Researcher: The surface this nanobody covers is a patch of strands and adjoining loops on a glycan binding protein Y3-like domain-containing protein from leotiomyceta.

The target sequence is: MKTTTILATLAVVLGASIDGVTATCFRSGDIFQDKGNARWHVERACKGYDNQQGFFQGTFAAGESKYTCVQGSTTQKYDITVRNENTNAAIDLNDDDCVLRLHNEINGCDHGGDSTVSGWRFIVDPNNGIC

The starting binder is: QVQLVESGGALVQPGGSLRLSCAASGFTLSPPLMRWYRQAPGKEREWVAGMFLGATSGSYEDSVKGRFTISRDDARNTVYLQMNSLKPEDTAVYYCNVRDLDNYWGQGTQVTVSS

Co-folded model of the target and the binder:
Amino acid sequence: MKTTTILATLAVVLGASIDGVTATCFRSGDIFQDKGNARWHVERACKGYDNQQGFFQGTFAAGESKYTCVQGSTTQKYDITVRNENTNAAIDLNDDDCVLRLHNEINGCDHGGDSTVSGWRFIVDPNNGIC
Amino acid sequence: QVQLVESGGALVQPGGSLRLSCAASGFTLSPPLMRWYRQAPGKEREWVAGMFLGATSGSYEDSVKGRFTISRDDARNTVYLQMNSLKPEDTAVYYCNVRDLDNYWGQGTQVTVSS
């Protein structure tokens, strides 16, 4: 009884901050060559630049995912995916939340990450190669 | 751990159709994002289409929109790629991919479009 309660509490606590900010990190794969560059590309994809709309700005239909590939270096690309996990409603992704959550997949995860938080799924995956 | 079984590649004439399938098992992250990639000789592997199991729709690379349709059978953890109006430029090895905690690729299935 105490052990089961501890394990259930520990499982909640391992993923548990109040808002679920801890990324689920990939265990293997390419390691980010330059996390600063990856963060910079996330900012452009989430907020846009030079009056161009960012790739992830706007409404995600119910259950919709959007995928883009960004060339990080001559040998590494970033495969970035965001999904609206609500299968019943279209939802706008707030730009600052987009940045925060995709940054967590970079800052917390050397191989990139794939996390579900607050009804959204965020994936950043550094891979060898060209887009 | 994750196992991917692809099938359906063949030689077809231009304008023809093929249906590829990819069955997955053993994944940890659920629902899995299942993706199709292709690699033509001398070219880099490129994304073609993707779909979460359990989803009602998928997403597509621009050059295949309207010709290719991704669909799913959640009971079998399988996605399909229906390829219509095939062109010689669609000739490639088609790979199924699941990015679970580790990255998993199928062995590929050859699609050849020629007369």
């Amino acid at each position: 009884m105490k052990t089961t309660t501890i394990l259930a509490t520990l499982a909640v606590v391992l993923g548990a901050s109040i808002d679920g900010v801890t990324a689920t990190c990939f265990r293997s794969g390419d390691i980010f060559q330059d996390k600063g560059n990856a963060r910079w590309h996330v900012e452009r994809a989430c907020k846009g630049y030079d009056n161009q709309q960012g790739f992830f700005q706007g409404t995600f239909a119910a259950g919709e995912s959007k995928y883009t590939c960004v060339q990080g270096s001559t040998t590494q690309k970033y495969d970035i995916t965001v999904r609206n996990e609500n299968t019943n409603a279209a939802i706008d992704l707030n730009d600052d939340d987009c940045v925060l959550r995709l940054h967590n997949e970079i800052n917390g995860c050397d191989h990139g990450g794939d996390s579900t938080v607050s009804g959204w799924r965020f994936i950043v995956d550094p891979n060898n190669g060209i887009c | 751990q994750v196992q991917l079984v692809e099938s359906g590649g063949a030689l077809v004439q231009p304008g023809g159709s093929l249906r590829l399938s990819c069955a997955a098992s053993g994944f940890t992250l659920s629902p899995p994002l299942m993706r199709w990639y292709r690699q033509a000789p001398g070219k880099e592997r490129e994304w073609v289409a993707g779909m979460f199991l359990g989803a009602t729709s998928g997403s597509y690379e621009d050059s295949v929109k309207g010709r290719f349709t991704i669909s799913r059978d959640d009971a079998r953890n399988t996605v399909y790629l229906q390829m219509n109006s095939l062109k010689p430029e669609d000739t490639a090895v088609y790979y199924c991919n699941v990015r679970d905690l580790d990255n998993y690729w199928g062995q590929g299935t050859q699609v050849t479009v020629s007369s």

Modeller: The structures and binding effects, however plausible, are computed rather than measured. Numbering runs sequentially along each chain, with no antibody scheme. Each step makes substitutions in the incumbent, the best binder so far, and is judged against it.

Researcher: Binder F52 in CDR2 rests on target S65 and R121, while L101 in CDR3 lies against target R27, their backbones hydrogen-bonded. Weaker or stronger: the binder with F to A at position 52 and L to R at position 101?

Modeller: Neither, by prediction, so the incumbent stays. The pose shifts, A52 only grazes the target, and R101 keeps the backbone bond but brings like charge near target R27. New contacts from binder P32 and L33 may compensate.

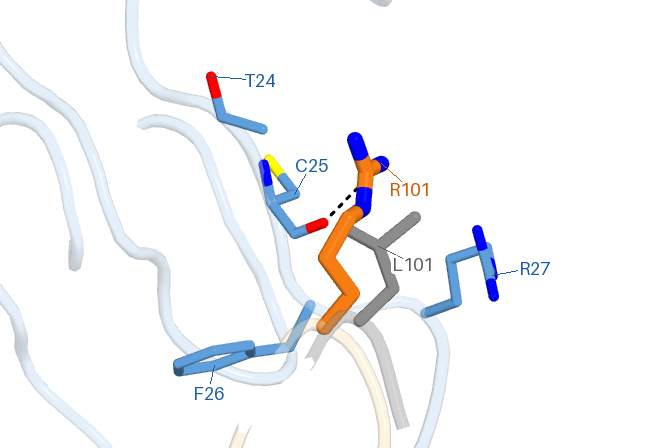
L to R at position 101 beside target T24 to R27, with the old side chain gray, the new one orange and target residues blue. Only one of the repeated predictions is pictured each time, with dashes for its possible hydrogen bonds; the text goes by what most predictions agree on, which may be fewer bonds.

Researcher: Binder L33 in CDR1 has no steady contact; D102 forms a salt bridge with target R27 and a hydrogen bond with target S28. Should L to Y at position 33 with D to S at position 102 be avoided?

Modeller: Yes, predicted binding drops sharply. No reliable pose emerges, so contacts cannot assign the blame.

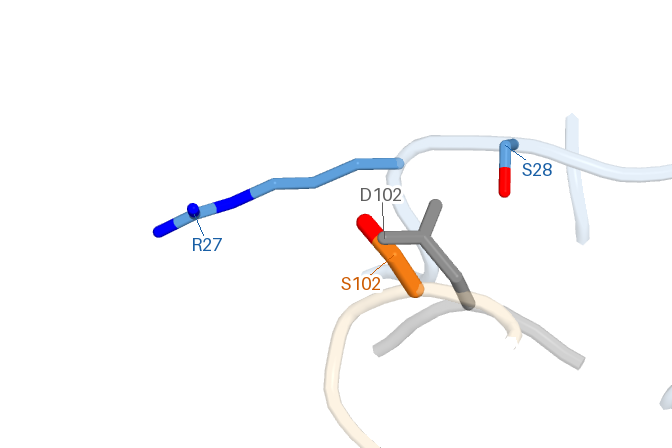
D to S at position 102, with target R27 and S28.

Researcher: Take P to L at position 31, R to F at 99, L to R at 101 and D to H at 102. Binder P31's backbone bonds to target R121, R99 pairs with target D125, and the other two hold target R27. Would you expect a looser hold?

Modeller: Yes, far looser in the prediction, with no dependable placement. Losing both salt bridges may contribute, but no substitution is isolated.

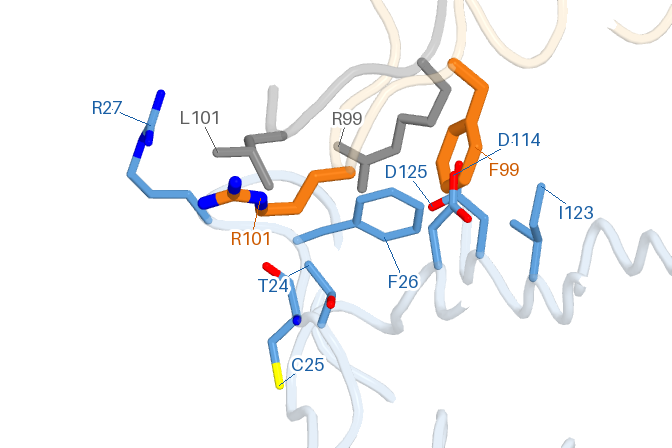
R to F at position 99 and L to R at 101, laid onto the earlier pose near target F26, R27 and D125.

Researcher: Binder A55 in CDR2 has no steady partner, and L101 meets target R27. Weaker or stronger: A to G at position 55 with L to K at position 101?

Modeller: Much weaker, as modelled, and the pose is uncertain. Glycine might make CDR2 too flexible, though the lysine could also matter.

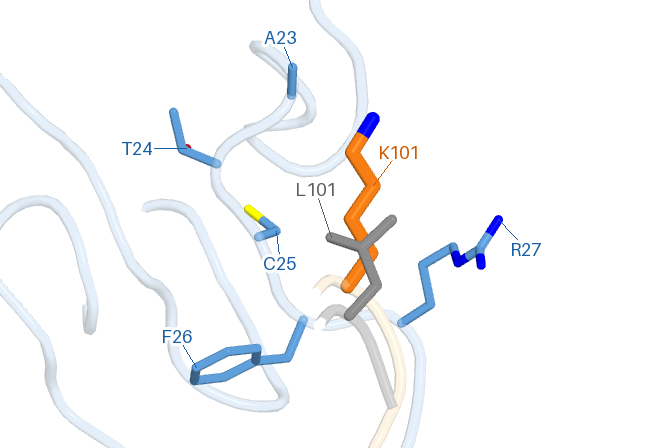
L to K at position 101, with target A23 to R27.

Researcher: Should A to L at position 55, where the alanine lacks steady contact, be avoided?

Modeller: Yes, predicted binding drops. There is no trustworthy pose to explain why.

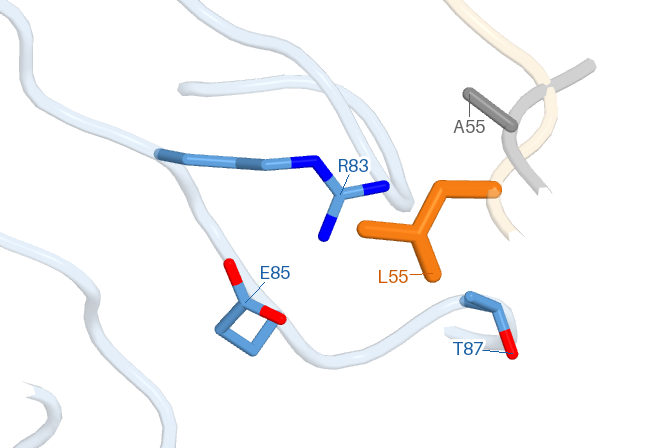
A to L at position 55, with target R83, E85 and T87.

Researcher: Binder L29 in CDR1 leans on target D114. Would you expect L to S at position 29 to loosen the hold?

Modeller: No, the predicted hold tightens greatly, and this becomes the incumbent. The pose shifts: S29 hydrogen-bonds to target R121, binder P31 gives up its bond there, and binder F52 reaches target Y67 and D79. A small hydroxyl probably suits this charged area better than a greasy leucine.

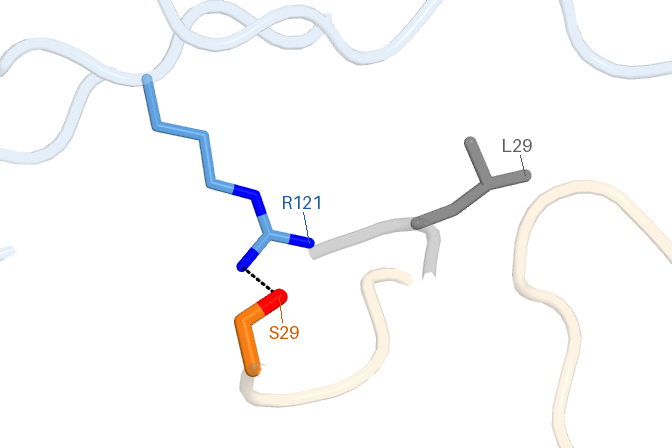
L to S at position 29 near target R121, with the old binder laid onto the new pose.

Researcher: Now F to A at position 52, T to S at 56, L to R at 101 and N to L at 103. Binder F52 covers target Y67, D79, I123 and D125; T56 has no steady contact; L101 meets target T24 and R27; N103 hydrogen-bonds to target S28. Weaker or stronger?

Modeller: Stronger, by prediction, and all four carry forward. In a shifted pose, A52 makes little contact, S56 none that lasts, and R101 and L103 bond through their backbones to target R27 and S28. Binder P32 settles on target R121, and binder L33 on target Y67. That reseating may explain the gain, but no single substitution earns the credit.

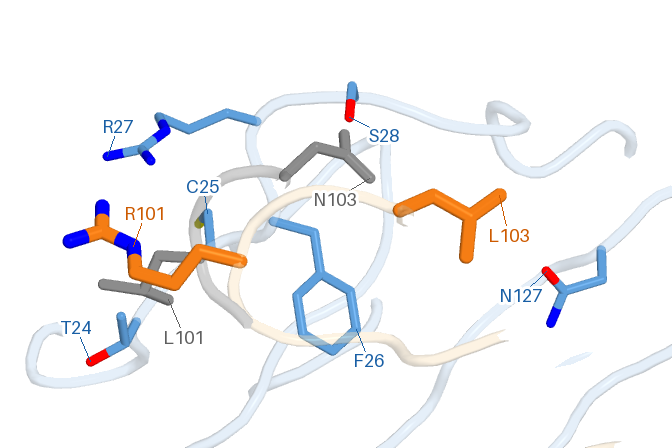
L to R at position 101 and N to L at 103, with target T24 to S28 and N127.

Researcher: Binder S59 in CDR2 touches target Y67, and D102 holds target R27 and S28. Should S to D at position 59 with D to G at position 102 be avoided?

Modeller: Yes, computed binding falls steeply. D59 adds a bond to target C69's backbone, but G102 loses the salt bridge and binder Y37 loses its hydrogen bond to target K77. Either substitution could be responsible.

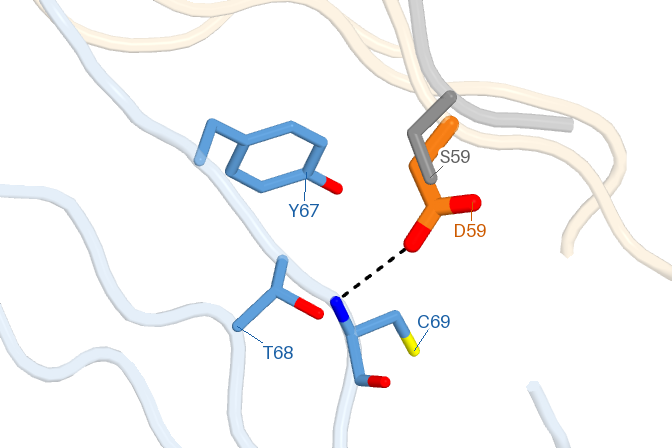
S to D at position 59, with target Y67, T68 and C69.

Researcher: Binder A55 now brushes target S65. Would you expect A to L at position 55 to loosen this incumbent's hold?

Modeller: Yes, the modelled hold loosens greatly, leaving no convincing pose. Leucine fares badly in both backgrounds, perhaps for lack of room.

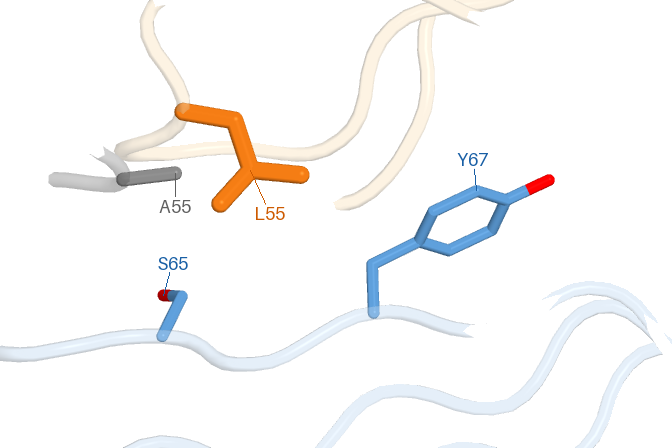
A to L at position 55, with target S65 and Y67.

Researcher: Binder R101 lies along target R27, and L103's backbone bonds to target S28. Weaker or stronger: R to G at position 101 with L to D at position 103?

Modeller: Weaker, as predicted. G101 keeps only the backbone bond, D103 scarcely reaches target S28, and binder D100 nears the like-charged target D114. Sparser CDR3 contact is a plausible cause.

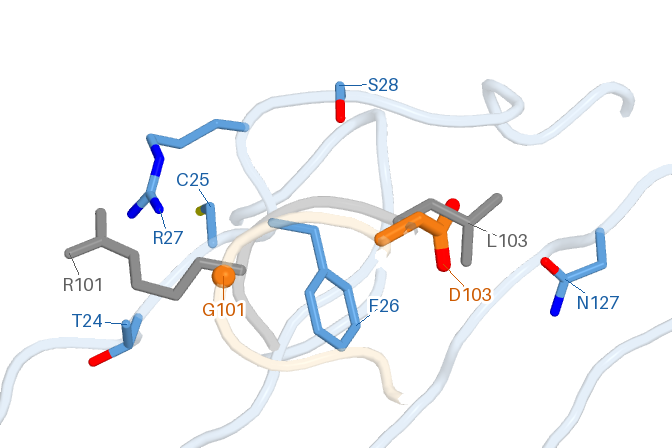
R to G at position 101 and L to D at 103, with target T24 to S28 and N127.

Researcher: Binder R99 in CDR3 rests on target F26, bonds to target S28's backbone and forms a salt bridge with target D125. Should R to Q at position 99 be avoided?

Modeller: Yes, predicted binding drops a long way. Glutamine still touches F26 and hydrogen-bonds to D125, but loses the salt bridge and the S28 bond. Arginine's charge and reach both seem to matter.

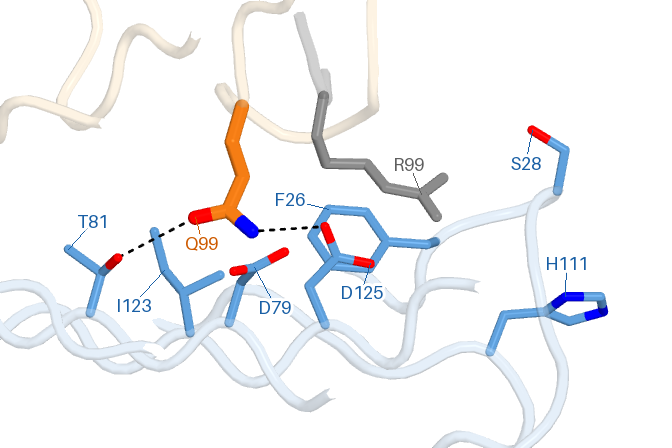
R to Q at position 99, with target F26, S28 and D125.

Researcher: Binder D102 pairs with target R27 and bonds to target S28. Would you expect D to S at position 102, alone, to loosen the hold?

Modeller: No, the predicted hold is about unchanged, and the incumbent stays. Serine merely skims S28, so this salt bridge appears dispensable here. That casts suspicion on the tyrosine earlier paired with this substitution, though the background differs.

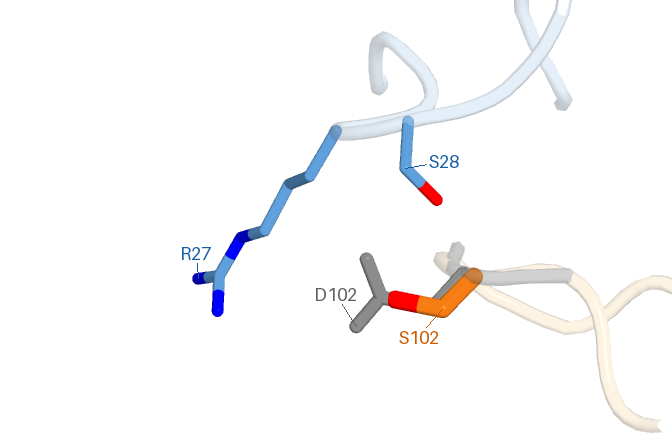
D to S at position 102, with target R27 and S28.

Researcher: Binder G50 in CDR2 just grazes target Y67. Weaker or stronger: G to V at position 50?

Modeller: Far weaker, by prediction. Valine finds no steady contact, and the binder's framework residues Y37 and W47 lose their respective contacts with target K77 and Y67. The branched side chain probably keeps that face from seating.

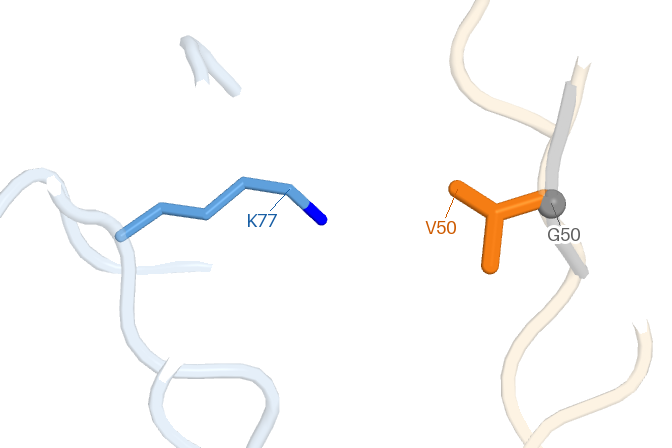
G to V at position 50 and target K77, with the old binder laid onto the new pose.

Researcher: Consider P to N at position 32, L to I at 33, S to G at 59 and R to Q at 99. Binder P32 touches target R121 and I123, L33 and S59 touch target Y67, and R99 pairs with target D125. Should this set be avoided?

Modeller: Yes, expected binding drops. N32 retains only I123, I33 adds target D79, G59 nearly leaves Y67, and Q99 lacks the salt bridge. The loss is milder than with Q99 alone, possibly because binder Y37 finds bonds to target N127 and N128.

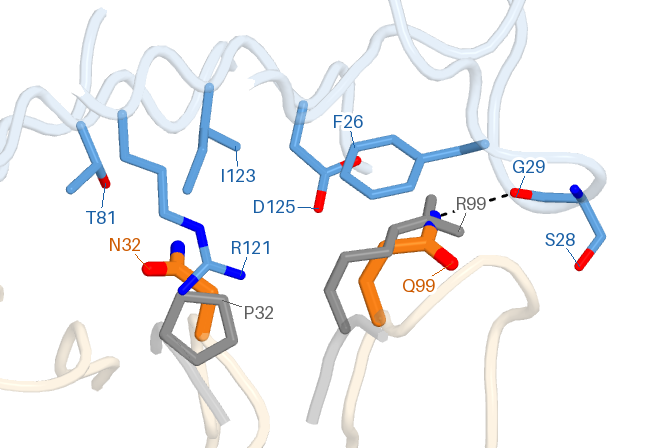
R to Q at position 99 and P to N at 32, with target F26, R121, I123 and D125.

Researcher: Binder L53 in CDR2 lies against target R83, and its backbone bonds to target S65. Would you expect L to T at position 53 to loosen the hold?

Modeller: Yes, it loosens in the model. The bond survives but the R83 contact goes, suggesting that leucine's longer nonpolar side chain is useful.

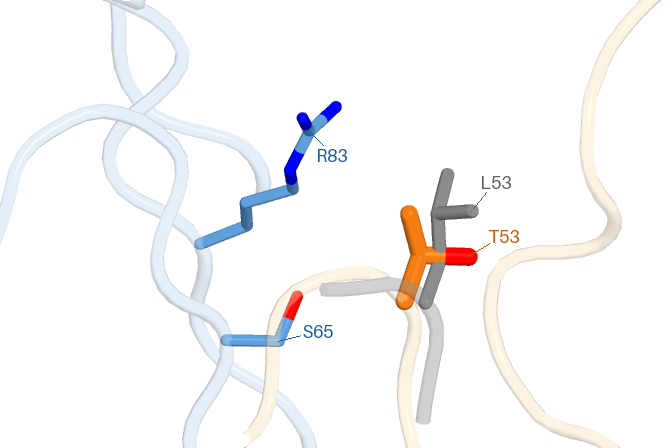
L to T at position 53, with target S65 and R83.

Researcher: Binder R99 engages target F26, S28 and D125, and R101 engages target R27. Weaker or stronger: R to W at position 99 with R to Y at position 101?

Modeller: Much weaker, as computed, with no settled pose. Tryptophan cannot supply a charge for D125, a likely cost, though the tyrosine's share is unknown.

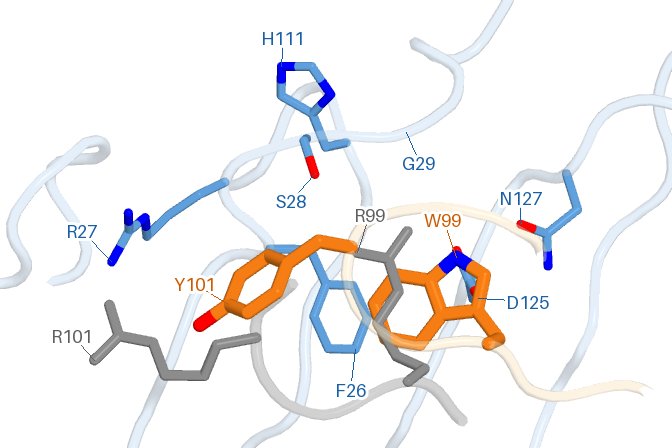
R to W at position 99 and R to Y at 101, with target F26, R27 and D125.

Researcher: Take L to V at position 33, G to D at 50, L to S at 53 and G to Q at 54. The first two sit at target Y67, binder L53 meets target S65 and R83, and G54 brushes target G63 to S65. Should these be avoided?

Modeller: Yes, predicted binding falls heavily, and the binder cannot be placed reliably. The single substitutions at 50 and 53 make those positions plausible culprits.

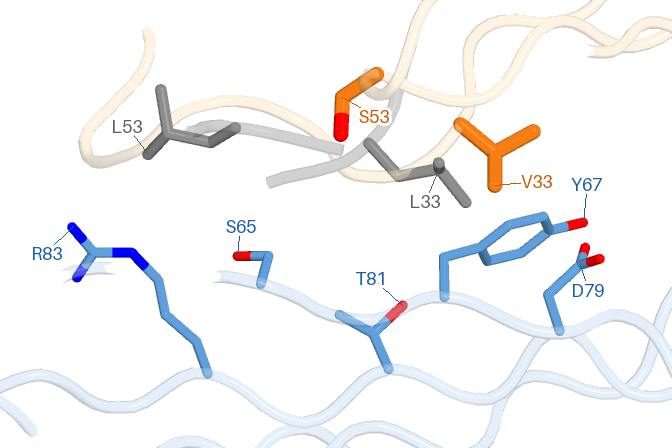
L to V at position 33 and L to S at 53, with target S65, Y67 and R83.

Researcher: Binder G54 only skims target G63 to S65, and R101 sits against the like-charged target R27. Would you expect G to R at position 54 with R to L at position 101 to loosen the hold?

Modeller: No, the predicted hold tightens, giving a new incumbent. R54 bonds to target A62's backbone and rests on target G63, despite nearing the positive target R83. L101 keeps the backbone bond and fits against target T24 and R27. Added contact, relieved repulsion or both may be responsible.

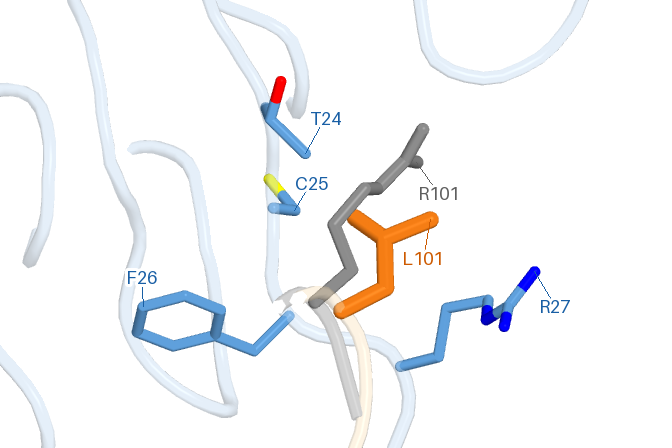
R to L at position 101, with target T24 to R27.

Researcher: Which design is best overall?

Modeller: That one, with a confidently modelled interface and far better predicted binding than the start. It carries S29, A52, R54, S56 and L103, with the original L101 restored.

Its sequence is: QVQLVESGGALVQPGGSLRLSCAASGFTSSPPLMRWYRQAPGKEREWVAGMALRASSGSYEDSVKGRFTISRDDARNTVYLQMNSLKPEDTAVYYCNVRDLDLYWGQGTQVTVSS

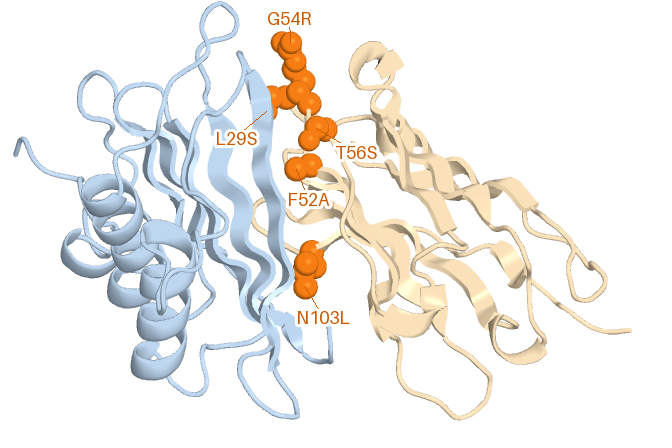
The final complex, with the target pale blue, the binder pale orange and side chains differing from the start as orange spheres.

Researcher: What does this target want from a binder?

Modeller: The predictions favor arginine at binder position 99 for target D125, leucine at 53 for target R83, and a small polar serine at 29. They favor glycine at 50, apparently letting binder W47 and Y37 reach target Y67 and K77. Binder P32 and L33 add nonpolar contact, and binder R35 pairs with target D79 and D125. Position 101 offers a backbone bond to target R27, and leucine there is favored together with arginine at 54, while 102 tolerates serine. The predictions argue against removing the charge at 99, shortening 53, or adding bulk at 50 or 55.